Biochemist: The target is 8-oxo-dGTP diphosphatase from Prolixibacteraceae.

Target sequence: MIEVSCAIILKDSQILAVQRGPESSHPWKWEFPGGKIHTDETAAQCIIREIEEELQIRIEVQKQLESIEFDYGSKLIRLIPFICKIASGDIILTEHVAKYWFSFGQWQAIDWSGADYELILKNEESIRMETRLE

Starting nanobody, numbered sequentially along its chain: QVQLVESGGGLVQAGGSLRLSCAASGFTFSTASMYWYRQAPGKEREWVAAIIVIGTRTEYADSVKGRFTISRDNAKNTVYLQMNSLKPEDTAVYYCYVGLYGDYWGQGTQVTVSA

Predicted complex (target, then binder):
């Protein structure tokens, strides 16, 4: 099982989605930004590192939501989500081909990676509530 | 069930034009991003063009930028690839693709560009 952290980044009652490139393993799918957890770091440390690498910003982790396990057939992953806010910087994409700020009510119109889709279903009410608190 | 059917391929001289079509069914077409890929003999499949619903964007591989145009007709559930100024290097099987919960590919249509 591969453990992966991801960031549900909130700003102005919207959530950030990023789009995978054409040469990636799941081309053109949208996802929450994140990456594989290294052996010498926590899931929260991982997401801070990955977001700086992928988006060139600093985030503050607010809370962890429920993880999911997803079977891509070729691999089984555990996706661990964190609600985050931008602490500093402007987004510069280094690995993804696009970004999109969406209102949570629009989430089902986005062509999510399978794992991210199931993550949202698992945490739907929690995510909705976090966007309202803004 | 998702179905994608490409058409419009053929033999054309270098400098010529072709228009490919991909007829889609089995999903809500108007809200789905659509893509063209190609695979030349002995090569890996490569991305060519995308028409992306979110942000209302079109994107192209560097090798075709300025020569190819992707478009769609939501009333006909069809995505198009207009290919102009064709080169022998454009010779390939061209595939329509949609990435819903699966990876759905059409059967492909052969484009052959003669010198």
């Amino acid at each position: 099982m591969i453990e992966v952290s991801c960031a549900i980044i909130l700003k102005d009652s919207q959530i950030l989605a990023v789009q995978r490139g054409p040469e990636s393993s799941h081309p053109w799918k949208w996802e929450f930004p994140g990456g594989k957890i290294h052996t010498d770091e926590t899931a929260a440390q991982c997401i801070i590192r990955e977001i700086e690498e992928e988006l060139q910003i600093r985030i503050e982790v607010q809370k962890q939501l429920e993880s999911i396990e997803f079977d891509y057939g070729s691999k089984l992953i555990r996706l661990i989500p964190f609600i985050c806010k931008i602490a500093s910087g402007d987004i510069i994409l280094t690995e993804h081909v696009a970004k999109y700020w969406f209102s949570f009510g629009q989430w089902q119109a986005i062509d999510w990676s399978g794992a991210d889709y199931e993550l949202i279903l698992k945490n739907e009410e929690s995510i909705r509530m976090e966007t309202r608190l803004e | 069930q998702v179905q994608l059917v490409e058409s419009g391929g053929g033999l054309v001289q270098a400098g010529g034009s072709l228009r490919l079509s991909c007829a889609a069914s089995g999903f809500t077409f108007s809200t789905a991003s659509m893509y063209w890929y190609r695979q030349a003999p002995g090569k890996e499949r490569e991305w060519v063009a995308a028409i992306i619903v979110i942000g209302t964007r079109t994107e192209y591989a560097d090798s075709v930028k300025g020569r190819f145009t992707i478009s769609r007709d939501n009333a006909k559930n069809t995505v198009y690839l207009q290919m102009n100024s064709l080169k022998p290097e454009d010779t390939a099987v061209y595939y329509c693709y949609v990435g819903l919960y699966g990876d759905y590919w059409g059967q492909g249509t052969q484009v052959t560009v003669s010198a």

Structural biologist: All the structures and effects on binding here are computed from a model's assessment of the interface, not measured.

Biochemist: The first round changes the binder's Gly99 to Asp, in CDR3. What happens?

Structural biologist: It ranks worse, so the starting design remains our reference. The glycine's backbone hydrogen-bonds to target Lys29. With aspartate, the model cannot place the binder reliably, leaving no new contacts to interpret.

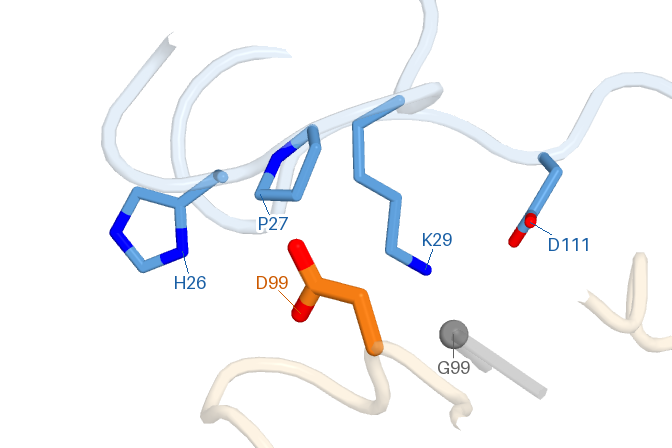
Gly99 to Asp, with the old residue gray, the new one orange, and target His26, Pro27, Lys29 and Asp111 blue. These views use one predicted model apiece and draw its polar contacts as dashes; only those that persist from model to model count as bonds in the text.

Biochemist: What about Tyr35 to Trp, in CDR1?

Structural biologist: That also ranks worse and is dropped. Tyrosine rests against target Trp28, while the variant has no dependable pose. The larger ring may not fit there.

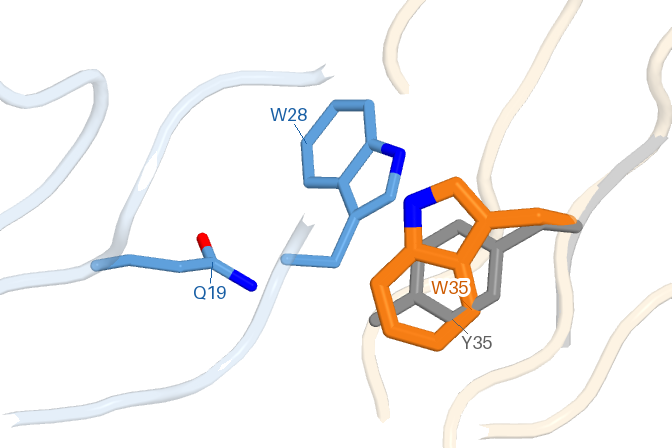
Tyr35 to Trp, overlaid on the reference pose, with target Gln19 and Trp28.

Biochemist: And Gly99 to Ala?

Structural biologist: This ranks far better and becomes the reference. In place of glycine's backbone bond to target Lys29, alanine packs against target Trp28. Binder Tyr37 gains a hydrogen bond to the backbone of target Pro22, and binder Tyr97 gains packing on target Pro27 and a bond to its backbone. A methyl group probably suits this nonpolar spot, and may steady the loop, without aspartate's charge.

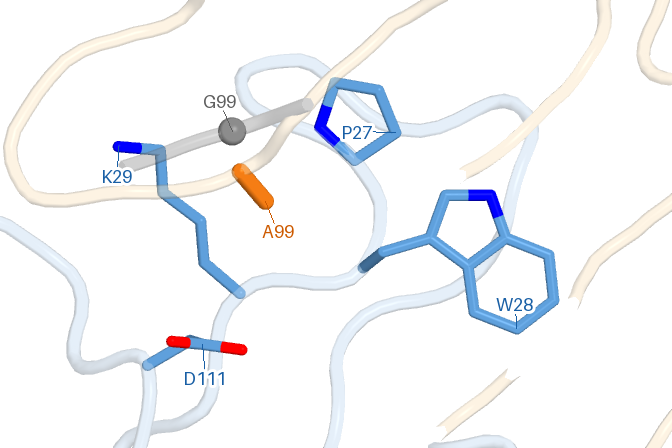
Gly99 to Ala among target Pro27, Trp28, Lys29 and Asp111.

Biochemist: How does Ser33 to His fare, in CDR1?

Structural biologist: It ranks far worse, so serine stays. Serine only grazes target Asp111, and with histidine the binding mode becomes uncertain. Losing so slight a contact explains little, though the ring could cause crowding.

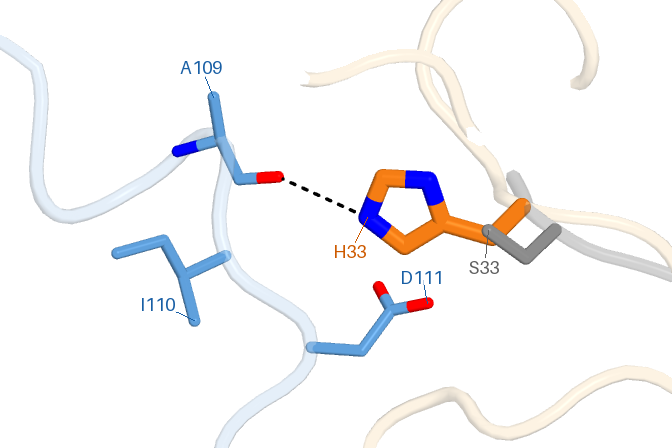
Ser33 to His near target Ala109, Ile110 and Asp111.

Biochemist: What does Gly102 to Phe do in CDR3?

Structural biologist: The design ranks better, and the mutation joins Ala99 in the reference. Either residue bonds to target Lys29 through its backbone. The gains lie elsewhere: the backbone of binder Ser33 now hydrogen-bonds to target Asp111, and binder Tyr101 makes a backbone-to-backbone bond with target Gly114. Replacing a flexible glycine may help shape the loop.

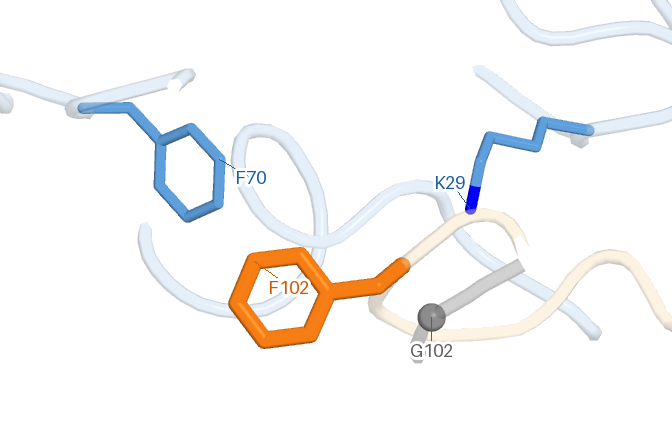
Gly102 to Phe with target Lys29 and Phe70.

Biochemist: And next door, Tyr101 to Phe?

Structural biologist: That ranks far worse and is discarded. Both rings lie against target Phe70, Gly114, Tyr117 and Glu118, and the backbone bond to target Lys29 survives. But the hydrogen bonds to Glu118 and Gly114 vanish, as do those from binder Ser33 to target Asp111 and binder Tyr35 to target Gln19. The hydroxyl, a good donor for a carboxylate, seems to secure a wider network.

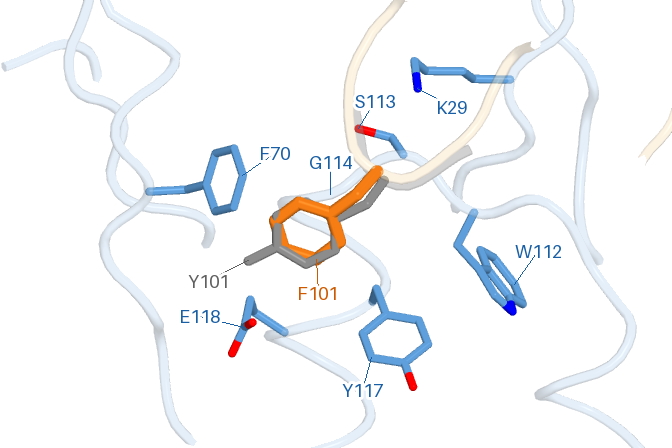
Tyr101 to Phe with target residues including Lys29, Phe70, Gly114, Tyr117 and Glu118.

Biochemist: Still in CDR3, what comes of Asp103 to Gly?

Structural biologist: A design that ranks far worse, so the reference holds. Aspartate forms a salt bridge with target Lys29 and both touches and hydrogen-bonds to target His26. Glycine keeps no lasting contact, which suggests the carboxylate is an important anchor.

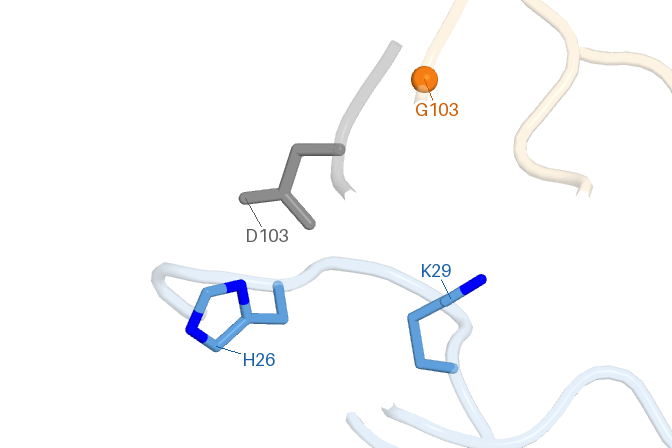
Asp103 to Gly beside target His26 and Lys29.

Biochemist: The next round takes Ile54 to Gln, in CDR2. How does it compare?

Structural biologist: It ranks about the same, and isoleucine is retained. Isoleucine sits against the target's Trp30, Tyr100 and Ile110. Glutamine keeps the first two contacts and hydrogen-bonds to target Trp30, Asp111 and the Ala109 backbone, while binder Ser33 adds a bond to Asp111. The new bonds may merely repay the cost of taking polar groups out of water.

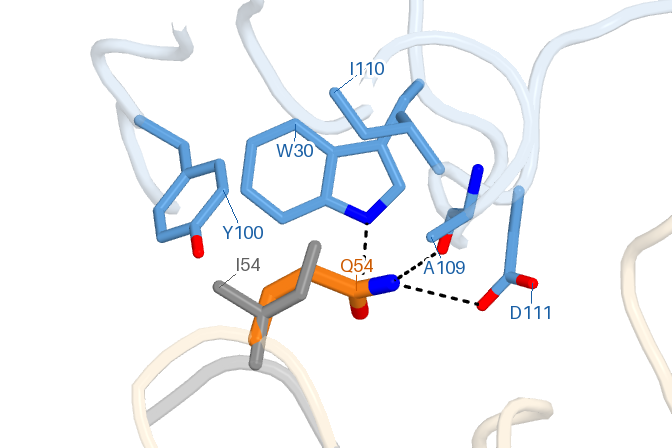
Ile54 to Gln among target Trp30, Tyr100, Ala109, Ile110 and Asp111.

Biochemist: What about Ala99 to Asp?

Structural biologist: Aspartate ranks far worse, so alanine stays. Alanine nestles against target Trp28 and Lys29, whereas the variant cannot be placed with confidence. Both rounds with aspartate here suggest that charge is poorly tolerated against that tryptophan, even with a lysine nearby.

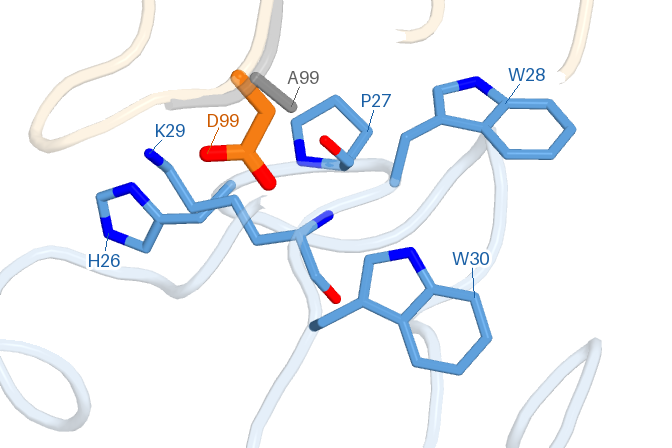
Ala99 to Asp, overlaid on the reference pose, with target His26 through Trp30.

Biochemist: And Tyr97 to Met, in CDR3?

Structural biologist: This mutation ranks far worse and is left behind. Tyrosine covers target Pro27 and Trp28 and hydrogen-bonds to the Pro27 backbone. Methionine yields no trustworthy pose, perhaps because it offers neither a flat ring nor a hydroxyl.

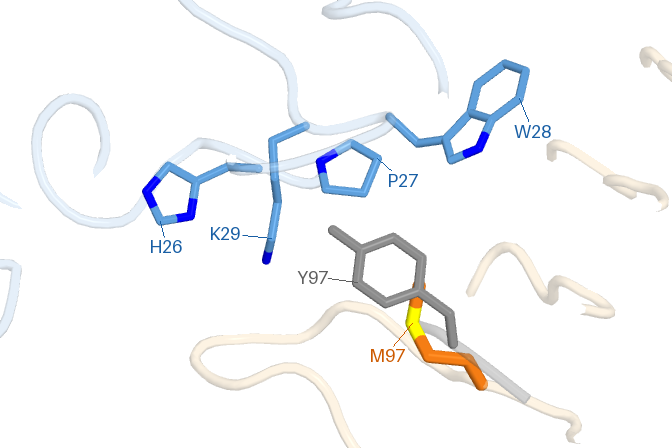
Tyr97 to Met with target His26, Pro27, Trp28 and Lys29.

Biochemist: How about Ser33 to Gly?

Structural biologist: Glycine ranks better and enters the reference alongside Ala99 and Phe102. The backbone bond to target Asp111 is present before and after, so the contacts don't explain the gain. Together with the histidine result, it hints that space here is tight.

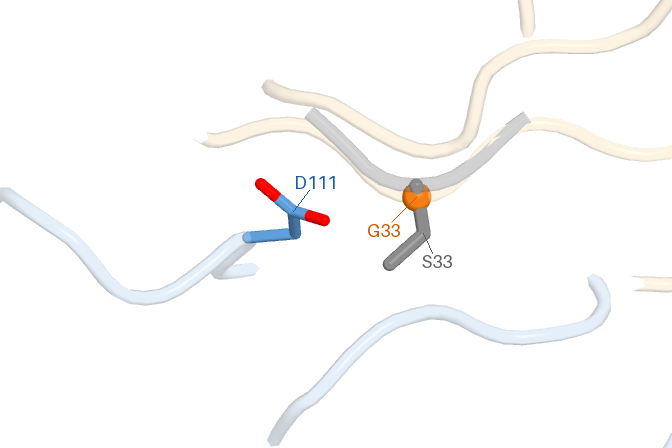
Ser33 to Gly beside target Asp111.

Biochemist: What happens with Tyr97 to Lys?

Structural biologist: It ranks far worse than the new reference and is dropped. Tyrosine's fit against target Pro27 and Trp28 gives way to an uncertain pose. Flexible chains have now fallen short whether neutral or charged, pointing to a need for the ring, its hydroxyl or both.

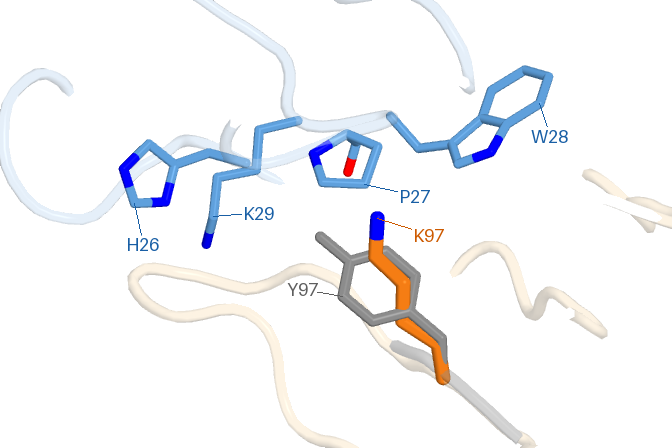
Tyr97 to Lys, overlaid on the reference pose, with target His26 through Lys29.

Biochemist: And Tyr35 to Arg?

Structural biologist: Arginine ranks far worse, leaving the reference unchanged. Tyrosine hydrogen-bonds to target Gln19 while leaning on target Trp28, and the variant finds no reliable placement. Arginine can donate hydrogen bonds, but its length and charge probably suit this spot poorly.

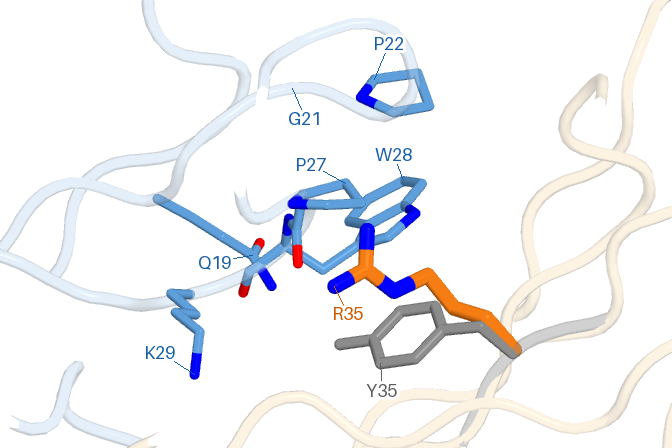
Tyr35 to Arg, overlaid on the reference pose, with target residues including Gln19, Pro22 and Trp28.

Biochemist: What does Tyr35 to Trp do on the current reference?

Structural biologist: Here it ranks far worse, and tyrosine stays. Again no convincing pose emerges to replace the contacts with target Gln19 and Trp28. Being aromatic is apparently not enough, and tyrosine's size and hydroxyl position may both matter.

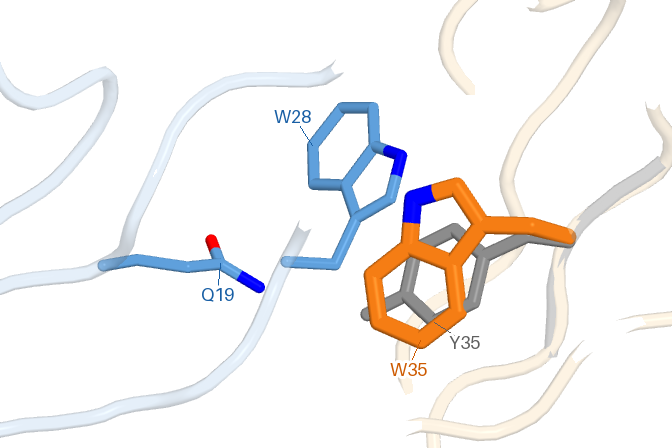
Tyr35 to Trp, laid onto the current reference pose, with target Gln19 and Trp28.

Biochemist: How does Asp103 to Leu turn out?

Structural biologist: The variant ranks far worse and is set aside. Leucine still touches target His26, but loses the hydrogen bond to it and the salt bridge to target Lys29. The binder's Gly33, Tyr35 and Ala99 also lose their links to target Asp111, Gln19 and Trp28, respectively. As with glycine, the missing carboxylate is the likely cause.

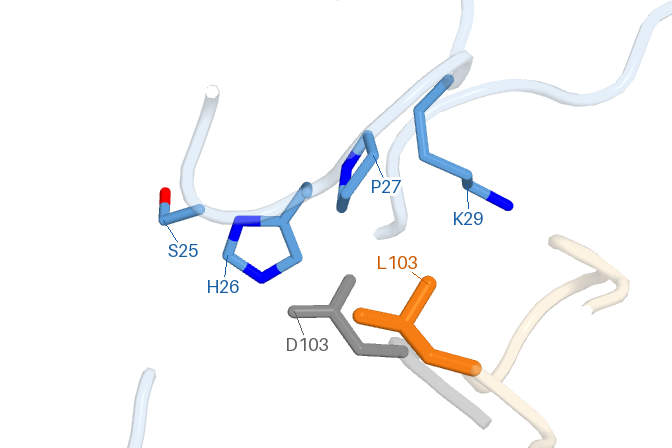
Asp103 to Leu near target Ser25, His26, Pro27 and Lys29.

Biochemist: And the binder's Leu100 to Gly, in CDR3?

Structural biologist: It ranks about level with the reference, which keeps leucine. The backbone bond to target Lys29 persists, while packing on target Asp111 goes, along with binder Tyr101's backbone bond to Lys29. This position seems to contribute mainly through its backbone.

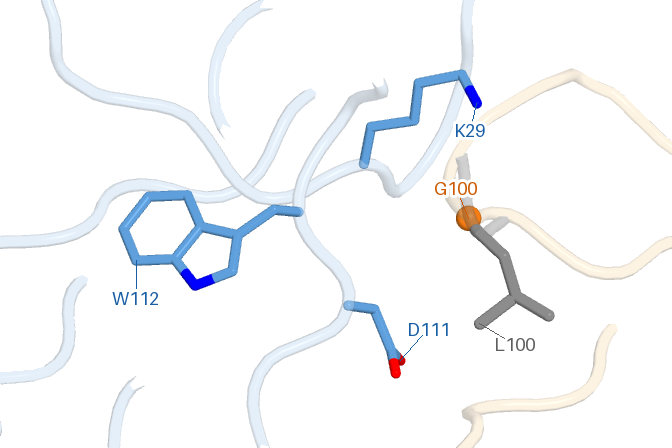
Leu100 to Gly with target Lys29, Asp111 and Trp112.

Biochemist: Which design is best overall?

Structural biologist: The one combining Ser33 to Gly, Gly99 to Ala and Gly102 to Phe. It ranks far better than the start, and its interface is confidently predicted.

Its sequence: QVQLVESGGGLVQAGGSLRLSCAASGFTFSTAGMYWYRQAPGKEREWVAAIIVIGTRTEYADSVKGRFTISRDNAKNTVYLQMNSLKPEDTAVYYCYVALYFDYWGQGTQVTVSA

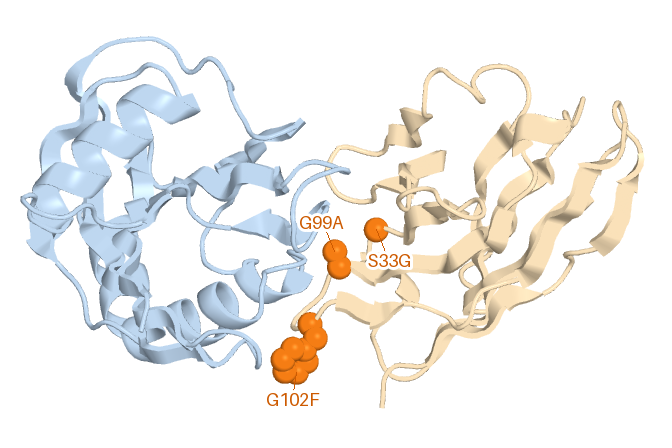
The final complex, with the target pale blue, the binder pale orange and side chains that differ from the start as orange spheres.

Biochemist: So what does this target want from a binder?

Structural biologist: The predictions favor a snug, uncharged surround for target Trp28. That means a small alanine at binder position 99 and tyrosines at 35 and 97, which also hydrogen-bond to target Gln19 and the Pro27 backbone. Binder Tyr37, Trp47, Ala50 and Ile52 complete the surround and Arg57 bonds to target Gln19, though none of these is varied.

They also favor two polar anchors on the binder: Asp103 facing target His26 and Lys29, and Tyr101 reaching target Glu118 with its ring against target Phe70 and Tyr117. The CDR3 backbone from 100 to 102 holds that same lysine, with phenylalanine preferred over glycine at 102. Glycine does best of the residues tried at binder position 33, while 54 tolerates glutamine and 100 tolerates glycine.

For predicted binding, avoid aspartate at 99, histidine at 33, tryptophan or arginine at 35, flexible chains at 97, and removing the hydroxyl at 101 or the carboxylate at 103.